# Designing a minibinder against a CBS domain-containing protein

The target is a CBS domain-containing protein from Thermoprotei.

Target sequence: MGLEEGYDDVLVRDIMSSPPITTLPMTSVKEAAKIMLENRVGSLIVVNERNTLLGILTKTDIIREVVAKGLDPESVRVGDIMTRNPYYVYTDDSVERAASLMGEHNIGHLPVLDPETEKPVGIVTKTDIVKLAPNYINVIYSLKQEIDRRERLKRIRK

Starting binder: SEEEESEEEISEEELQEIIEEIVELLREYRKDGDEDIAEKIKKLLSKFSKKQLQEVIFALFASGLIKVLLKAIQ

Predicted complex (target, then binder):
């Protein structure tokens, strides 16, 4: 990460999970939940047979639309409850743009598309962005310690 | 889950208020690079724990100010 000299943008492709974990609209919610567990993911990107983005399904969607309503997860399809036409980012978008979309729309998962093909190639989450925080915190903390050291030396007899 | 504020240092409400102050100071810094504003930002940042700085950093990413922060503290 180029935090020195010119502070390059951190791009979505630098932190995204790839390849994406996908499913189809006709998949039952029960099977989608299994896919989430098996792959240790909190969301699935929903695509058609050509791998075109159709939607996103999250664990929260399943809780809200199936479990809380007492519905049978075998009888509900992903396409019945997924978020259609989700917000997304491209691989070469900045992490700041991804974080901004997440904050503005109160969402934690964004499909990542290839800008040339418009096909899903990954997923980026709030957790992925939070994992960047130590890098910036270490820079801030090092500057604070150097400033404090300089101030301490100034007080010890100029 | 929403973690309740610790009474040891600052409450979650106080933390969010200071984060908003840093955001506003960074927006002002972006306009003309005022070094007095940069010093205020550095002082506010120095008061946070490393854990609290995680919340600050995410808020700055979400506000589009992370690069402005790096310029202000260099």
């Amino acid at each position: 990460m180029g935090l020195e000299e010119g502070y390059d943008d951190v791009l979505v492709r630098d932190i995204m999970s790839s390849p994406p974990i996908t499913t189809l609209p006709m998949t039952s919610v029960k099977e989608a939940a299994k896919i989430m567990l098996e792959n240790r993911v909190g969301s699935l990107i929903v695509v058609n047979e050509r791998n075109t983005l159709l939607g996103i399904l999250t664990k929260t969607d399943i809780i809200r639309e199936v479990v809380a309503k007492g519905l049978d997860p075998e009888s509900v399809r992903v396409g019945d409850i997924m978020t259609r036409n989700p917000y997304y980012v491209y691989t070469d978008d900045s992490v700041e743009r991804a974080a901004s979309l997440m904050g503005e729309h109160n969402i934690g998962h964004l499909p990542v598309l290839d800008p040339e093909t418009e096909k899903p190639v990954g997923i980026v989450t709030k957790t992925d962005i939070v994992k960047l925080a130590p890098n910036y915190i270490n820079v801030i903390y090092s500057l604070k310690q150097e400033i404090d050291r300089r101030e301490r030396l100034k007080r010890i007899r100029k | 889950s929403e973690e309740e504020e610790s009474e040891e240092e600052i409450s979650e409400e106080e933390l969010q208020e200071i984060i908003e102050e840093i955001v506003e100071l960074l927006r002002e810094y972006r306009k003309d690079g005022d070094e007095d504003i940069a010093e205020k930002i550095k002082k506010l940042l120095s008061k946070f724990s490393k854990k609290q700085l995680q919340e600050v950093i995410f808020a700055l990413f979400a506000s589009g100010l992370i690069k402005v922060l790096l310029k202000a503290i260099q």

All structures here are predicted, and every change in binding is a model's judgement of them, not a measurement.

## Step 1: Q54V+I66F+K71T

Q: Binder Q54 rests on target A133, I66 touches target Y136 and forms a backbone hydrogen bond with E96, and K71 grazes target Y7. What does Q54V+I66F+K71T do?

A: It is predicted to impair binding, so the starting design remains the running best. The model cannot place this variant reliably, and no single mutation can be blamed.

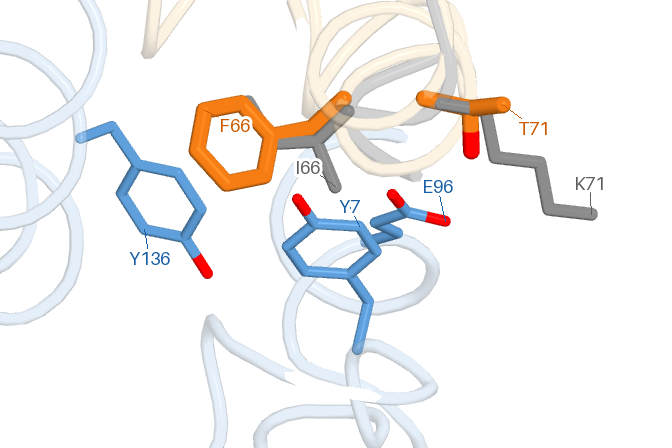
I66F and K71T overlaid on the earlier pose, with old side chains gray, new ones orange, and target Y7, E96 and Y136 blue. The close-ups each come from a single predicted structure, whose polar contacts are dashed; the text follows the consensus of the predictions, so the two can differ.

## Step 2: F61K

Q: Binder F61 nestles among target V95, E96, I129, L132 and Y136. How does F61K fare?

A: The predicted effect is negative, and the binding geometry becomes uncertain. Lysine's slender chain perhaps cannot replace the ring's broad contact, even with an acidic neighbour available.

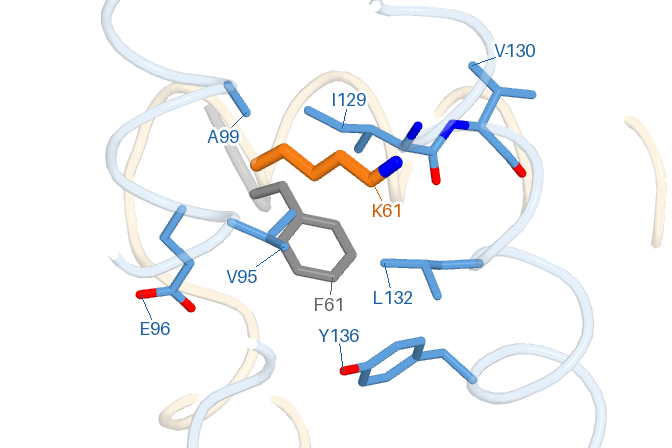
F61K overlaid on the earlier pose, among target V95, E96, I129 and Y136.

## Step 3: K42I+K50R+F61R

Q: Binder K42 only brushes target I147, K50 leans on target Y141, and F61 lies between target E96 and Y136. What follows from K42I+K50R+F61R?

A: The design is far more likely to bind, by the model, and becomes the running best. I42 packs against target L143, K144 and I147. R50 touches target I137 and hydrogen-bonds to N138 and Y141. R61 forms a salt bridge with target E96 and a hydrogen bond with Y136. Both nonpolar packing and polar pairing plausibly help, but this step cannot separate them.

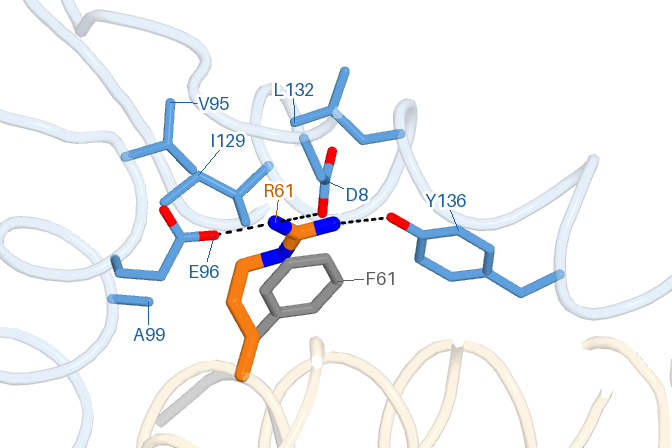
F61R with target V95, E96, A99 and Y136.

## Step 4: R61F

Q: Binder R61 now links target E96 and Y136. What happens when R61F restores the original ring?

A: Binding is predicted to suffer, so R61 stays. The ring regains target I129 and L132 but cannot make arginine's polar bonds, and binder E39 loses its contacts farther away. Arginine probably suits this site because its flat, charged tip can both pack and pair with target E96, a combination that phenylalanine lacks and lysine offers less well.

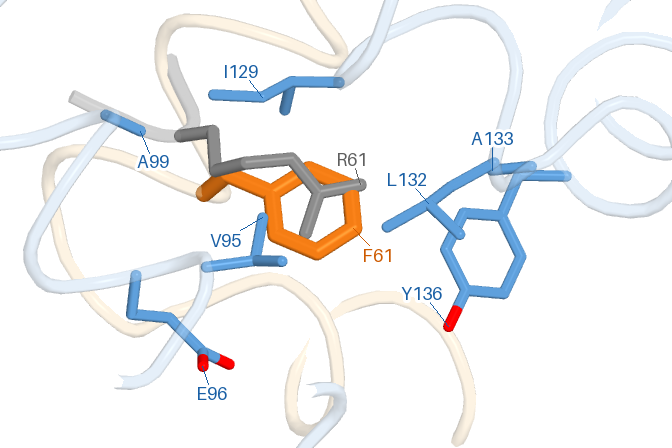
R61F among target E96, I129, L132 and Y136.

## Step 5: L45I+S49F+R50Y

Q: Binder L45 sits on target I140, S49 skims target Y141, and R50 bonds to target N138 and Y141. Where does L45I+S49F+R50Y lead?

A: The predicted effect is strongly negative, and no dependable complex emerges. Losing arginine's hydrogen bonds may matter, though either accompanying mutation could also be responsible.

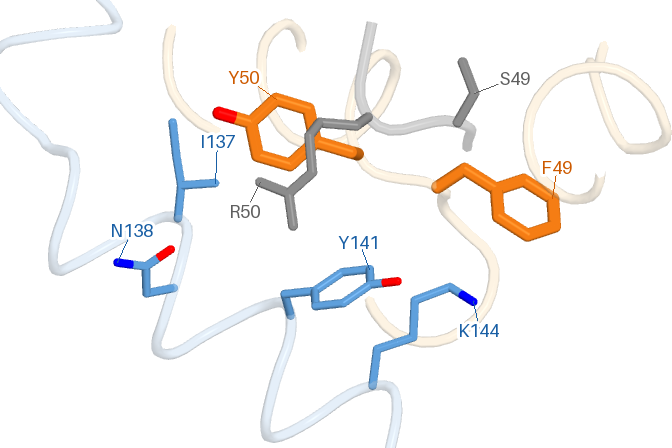
R50Y and S49F near target I137, N138 and Y141.

## Step 6: L70R

Q: Binder L70, in the last helix, lies against target D8 and Y136. What is the effect of L70R?

A: It is predicted to improve binding greatly and joins the running best. R70 makes a salt bridge with target D8 and touches L3, while binder L69 settles onto target Y136. An acidic loop residue likely favors a positive partner over leucine. The gain comes despite some losses, including binder R61's hydrogen bond to target Y136.

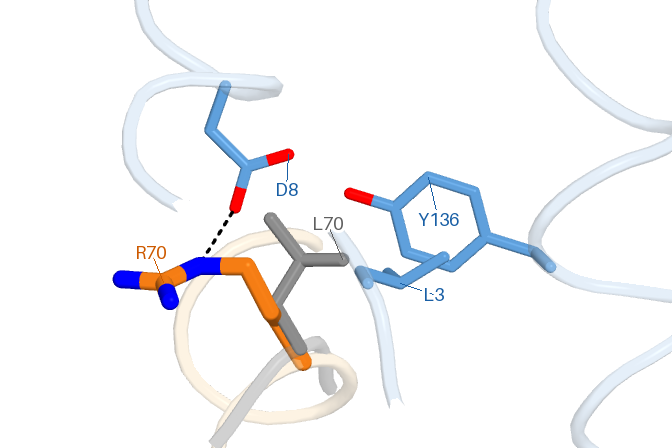
L70R with target L3, D8 and Y136.

## Step 7: I42F+A62E+I66L

Q: Binder I42 meets target L143, K144 and I147, A62 faces target A99, and I66 touches target E96 and Y136. How does I42F+A62E+I66L compare?

A: By the model, it is far less likely to bind, and its placement is unreliable. Larger side chains at 42 and 62 might crowd the interface, but neither is tested alone.

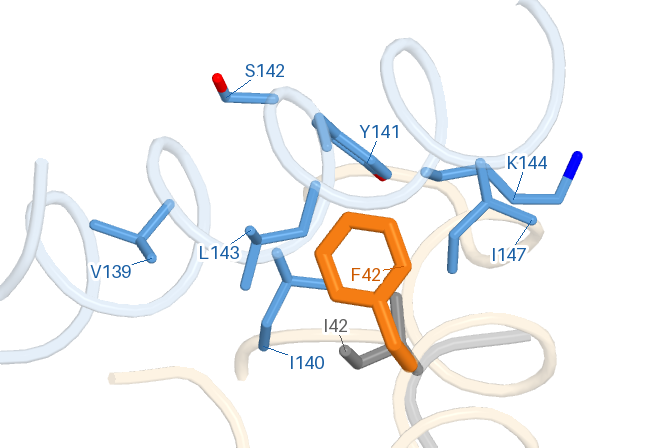
I42F overlaid on the earlier pose, beside target L143, K144 and I147.

## Step 8: L69F

Q: Binder L69 rests against target Y136. What comes of making it aromatic with L69F?

A: The mutation is predicted to impair binding severely. F69 keeps target Y136 and adds I140, yet binder S46 and F48 lose their contacts with target Y141. The larger ring may nudge the neighbouring helix out of position, so a local gain carries a cost elsewhere.

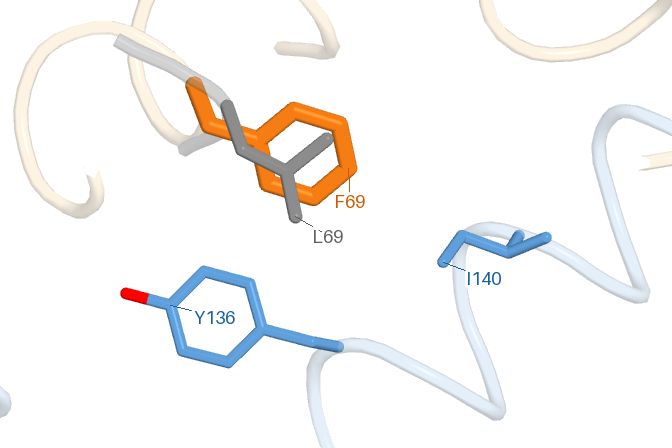
L69F beside target Y136 and I140.

## Step 9: E3S

Q: Binder E3, in the first helix, has no lasting contact with the target. Does E3S matter?

A: Predicted binding is essentially unchanged, and the running best keeps E3. Serine makes no steady contact either, presumably because this position lies away from the interface.

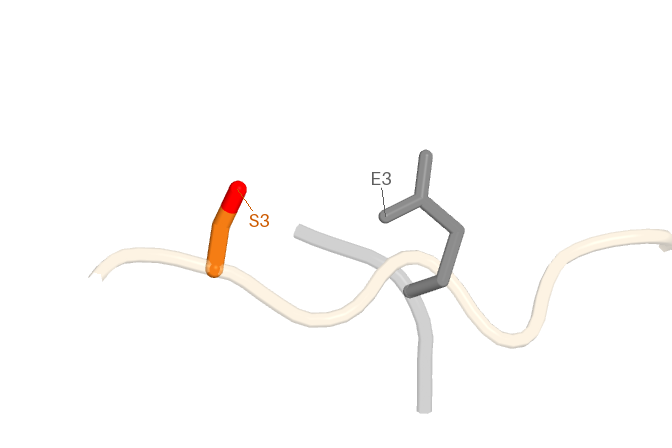
E3S with the old binder overlaid on the new pose and no target residue close enough to draw.

## Step 10: L45R+L53V+E55D

Q: Binder L45 touches target I140, L53 covers target I137 and Y141, and E55 forms a salt bridge with target K126. What about L45R+L53V+E55D?

A: The model finds it much less likely to bind and settles on no trustworthy arrangement. A charge facing a nonpolar residue and shorter reach at 53 and 55 are all plausible causes.

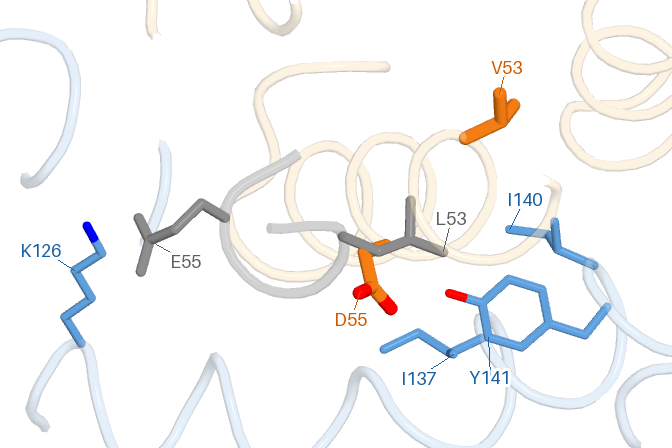
E55D and L53V overlaid on the earlier pose, with target K126, I137, I140 and Y141.

## Step 11: L69M

Q: Binder L69 still contacts target Y136. How does the flexible side chain of L69M perform?

A: Its predicted effect is negative. M69 holds target Y136, but binder E39 loses its salt bridge to target R150, and R61 loses packing against target E96 and A99. Taken with L69F, this suggests that compact leucine better preserves the surrounding fit.

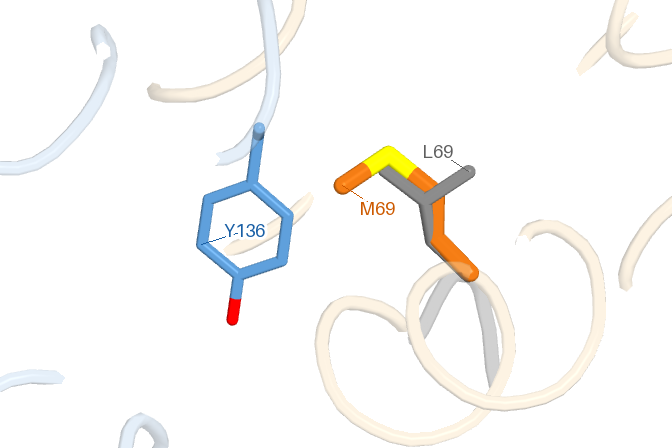
L69M next to target Y136.

## Step 12: R50K

Q: Binder R50 lies across target I137 and Y141 and hydrogen-bonds to N138 and Y141. What does R50K, which keeps the charge, do?

A: It leaves the design less likely to bind, by the model. K50 only packs against target Y141, without the hydrogen bonds. Arginine's reach and hydrogen-bonding tip thus seem to supply something that charge alone does not.

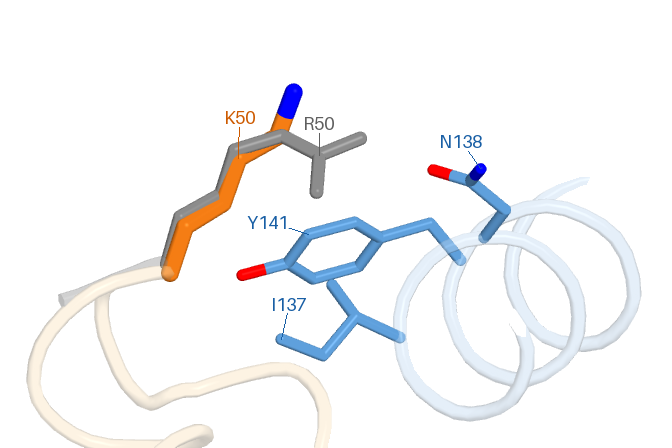
R50K with target I137, N138 and Y141.

## Step 13: K67Y

Q: Binder K67 lies alongside target D8. What changes with K67Y?

A: The predicted effect is about neutral, and K67 stays. Y67 keeps target D8 and hydrogen-bonds to E96, while binder R61 loses packing against target E96 and A99. Gain and loss may simply cancel.

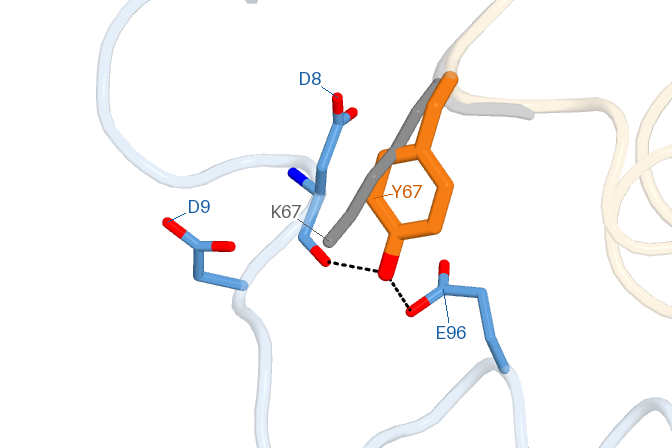
K67Y near target D8, D9 and E96.

## Step 14: E2N+S49P+A59Q

Q: Binder E2 and A59 make no steady target contact, and S49, in a loop, just grazes target Y141. How does E2N+S49P+A59Q turn out?

A: It is predicted to improve binding, and all three mutations enter the running best. The new residues engage the target no more than the old, so their contacts do not explain the result. Elsewhere, binder Q54 gains target I137, while S46 and I57 shed some packing. Proline might stiffen the loop, but its contribution is not isolated.

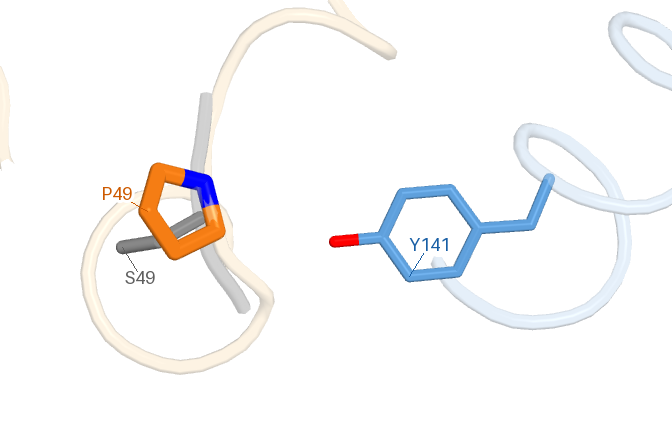
S49P beside target Y141.

## Step 15: L45F+F58Y+I66V

Q: Binder L45 meets target I140, F58 sits among target A99, M102, K126, I129 and V130, and I66 touches target E96 and Y136. What does L45F+F58Y+I66V bring?

A: A large drop in predicted binding follows, with no reliable docking. A hydroxyl may be awkward in the mostly nonpolar pocket around binder position 58, though the size changes at 45 and 66 could matter as much.

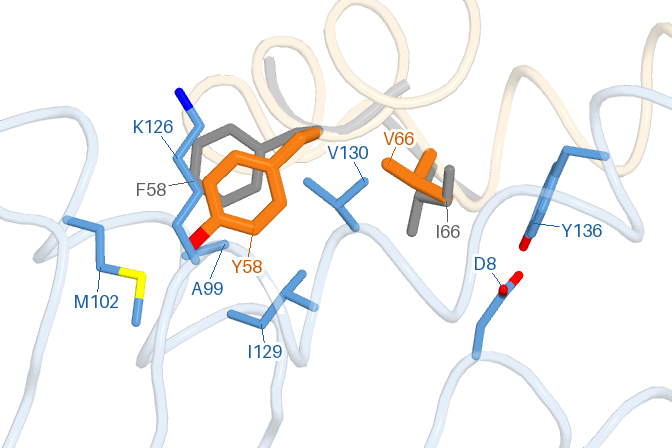
F58Y and I66V overlaid on the earlier pose, with target M102, I129, V130 and Y136.

## Step 16: R50M+Q54I+E55Y

Q: Binder R50 bonds to target N138 and Y141, Q54 touches target V130 and I137, and E55 pairs with target K126. How does the more hydrophobic R50M+Q54I+E55Y fare?

A: It is far less likely to bind, by the model, and its position on the target is unresolved. Giving up arginine's hydrogen bonds and glutamate's salt bridge is a reasonable explanation, although the individual costs are unknown.

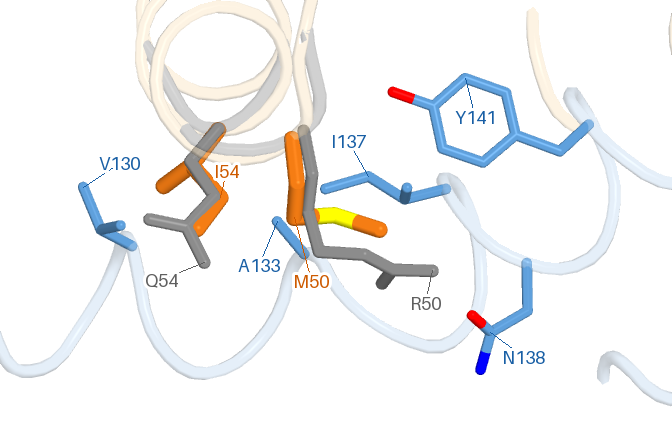
R50M and Q54I overlaid on the earlier pose, near target V130, I137, N138 and Y141.

## Step 17: R61N

Q: Binder R61 now touches target A99 and L132 and forms its salt bridge with E96. What happens with R61N?

A: The predicted effect is strongly negative. N61 only skims target V95, E96, A99 and I129, and binder R70 loses a hydrogen bond to the backbone of target E4. Asparagine appears too short to fill the site, and it has no charge to pair.

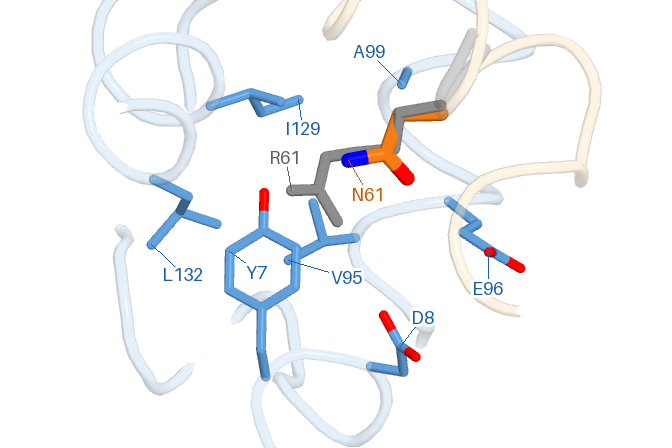
R61N among target V95, E96, A99 and I129.

## Step 18: L53W

Q: Binder L53 sits against target I137, I140 and Y141. What does L53W do on this patch?

A: It is predicted to impair binding sharply. W53 touches the same residues, but binder R50 loses its backbone hydrogen bond with target Y141, and binder K43 and Q54 lose target K144 and I137, respectively. The bulky ring probably props the surfaces apart.

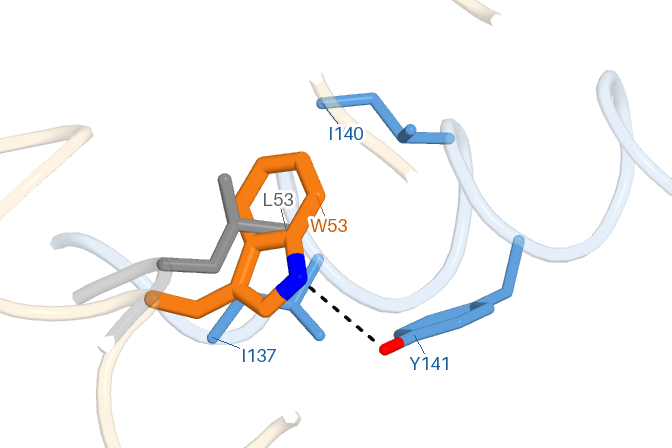
L53W against target I137, I140 and Y141.

## Step 19: I42L

Q: Binder I42 contacts target L143, K144 and I147. How does I42L, a swap between isomers, compare?

A: The design becomes much less likely to bind, by the model. L42 keeps target L143 and I147 but misses K144, and binder E39, K43 and I73 also lose packing. Since size is unchanged, the position of the side chain's branch seems to matter.

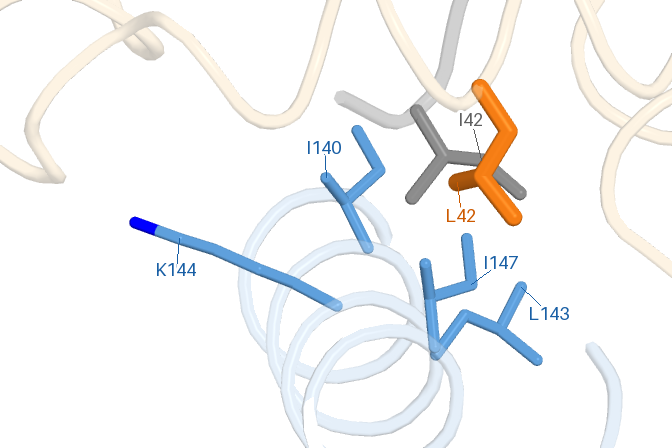
I42L with target L143, K144 and I147.

## The resulting design and what the target wants

The best design overall comes from step 14 and carries E2N+K42I+S49P+K50R+A59Q+F61R+L70R. By the model, it is far more likely to bind than the start, and its interface is predicted with confidence.

Final binder: SNEEESEEEISEEELQEIIEEIVELLREYRKDGDEDIAEKIIKLLSKFPRKQLQEVIFQLRASGLIKVLRKAIQ

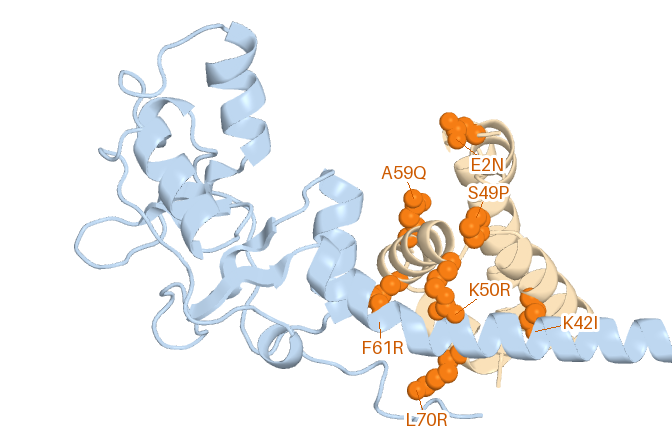
The final complex, with the target pale blue, the binder pale orange, and side chains that differ from the start as orange spheres.

The predictions favor a closely fitted nonpolar core along the target's helices. Binder I42 meets target L143 and I147, L45 and L53 cover target I140, F58 sits by target I129 and V130, and I66 and L69 rest on target Y136. Single mutations support isoleucine at 42 and leucine at 53 and 69, whereas the evidence at 45, 58 and 66 comes only from combined changes.

Around that core, the predictions favor arginine at binder positions 50, 61 and 70: R50 to hydrogen-bond with target N138 and Y141, R61 to pair with target E96, and R70 to pair with target D8. They argue against shorter or uncharged replacements at 50 and 61, aromatic bulk at 53 and 69, and assuming that similar nonpolar side chains are interchangeable at 42 and 69.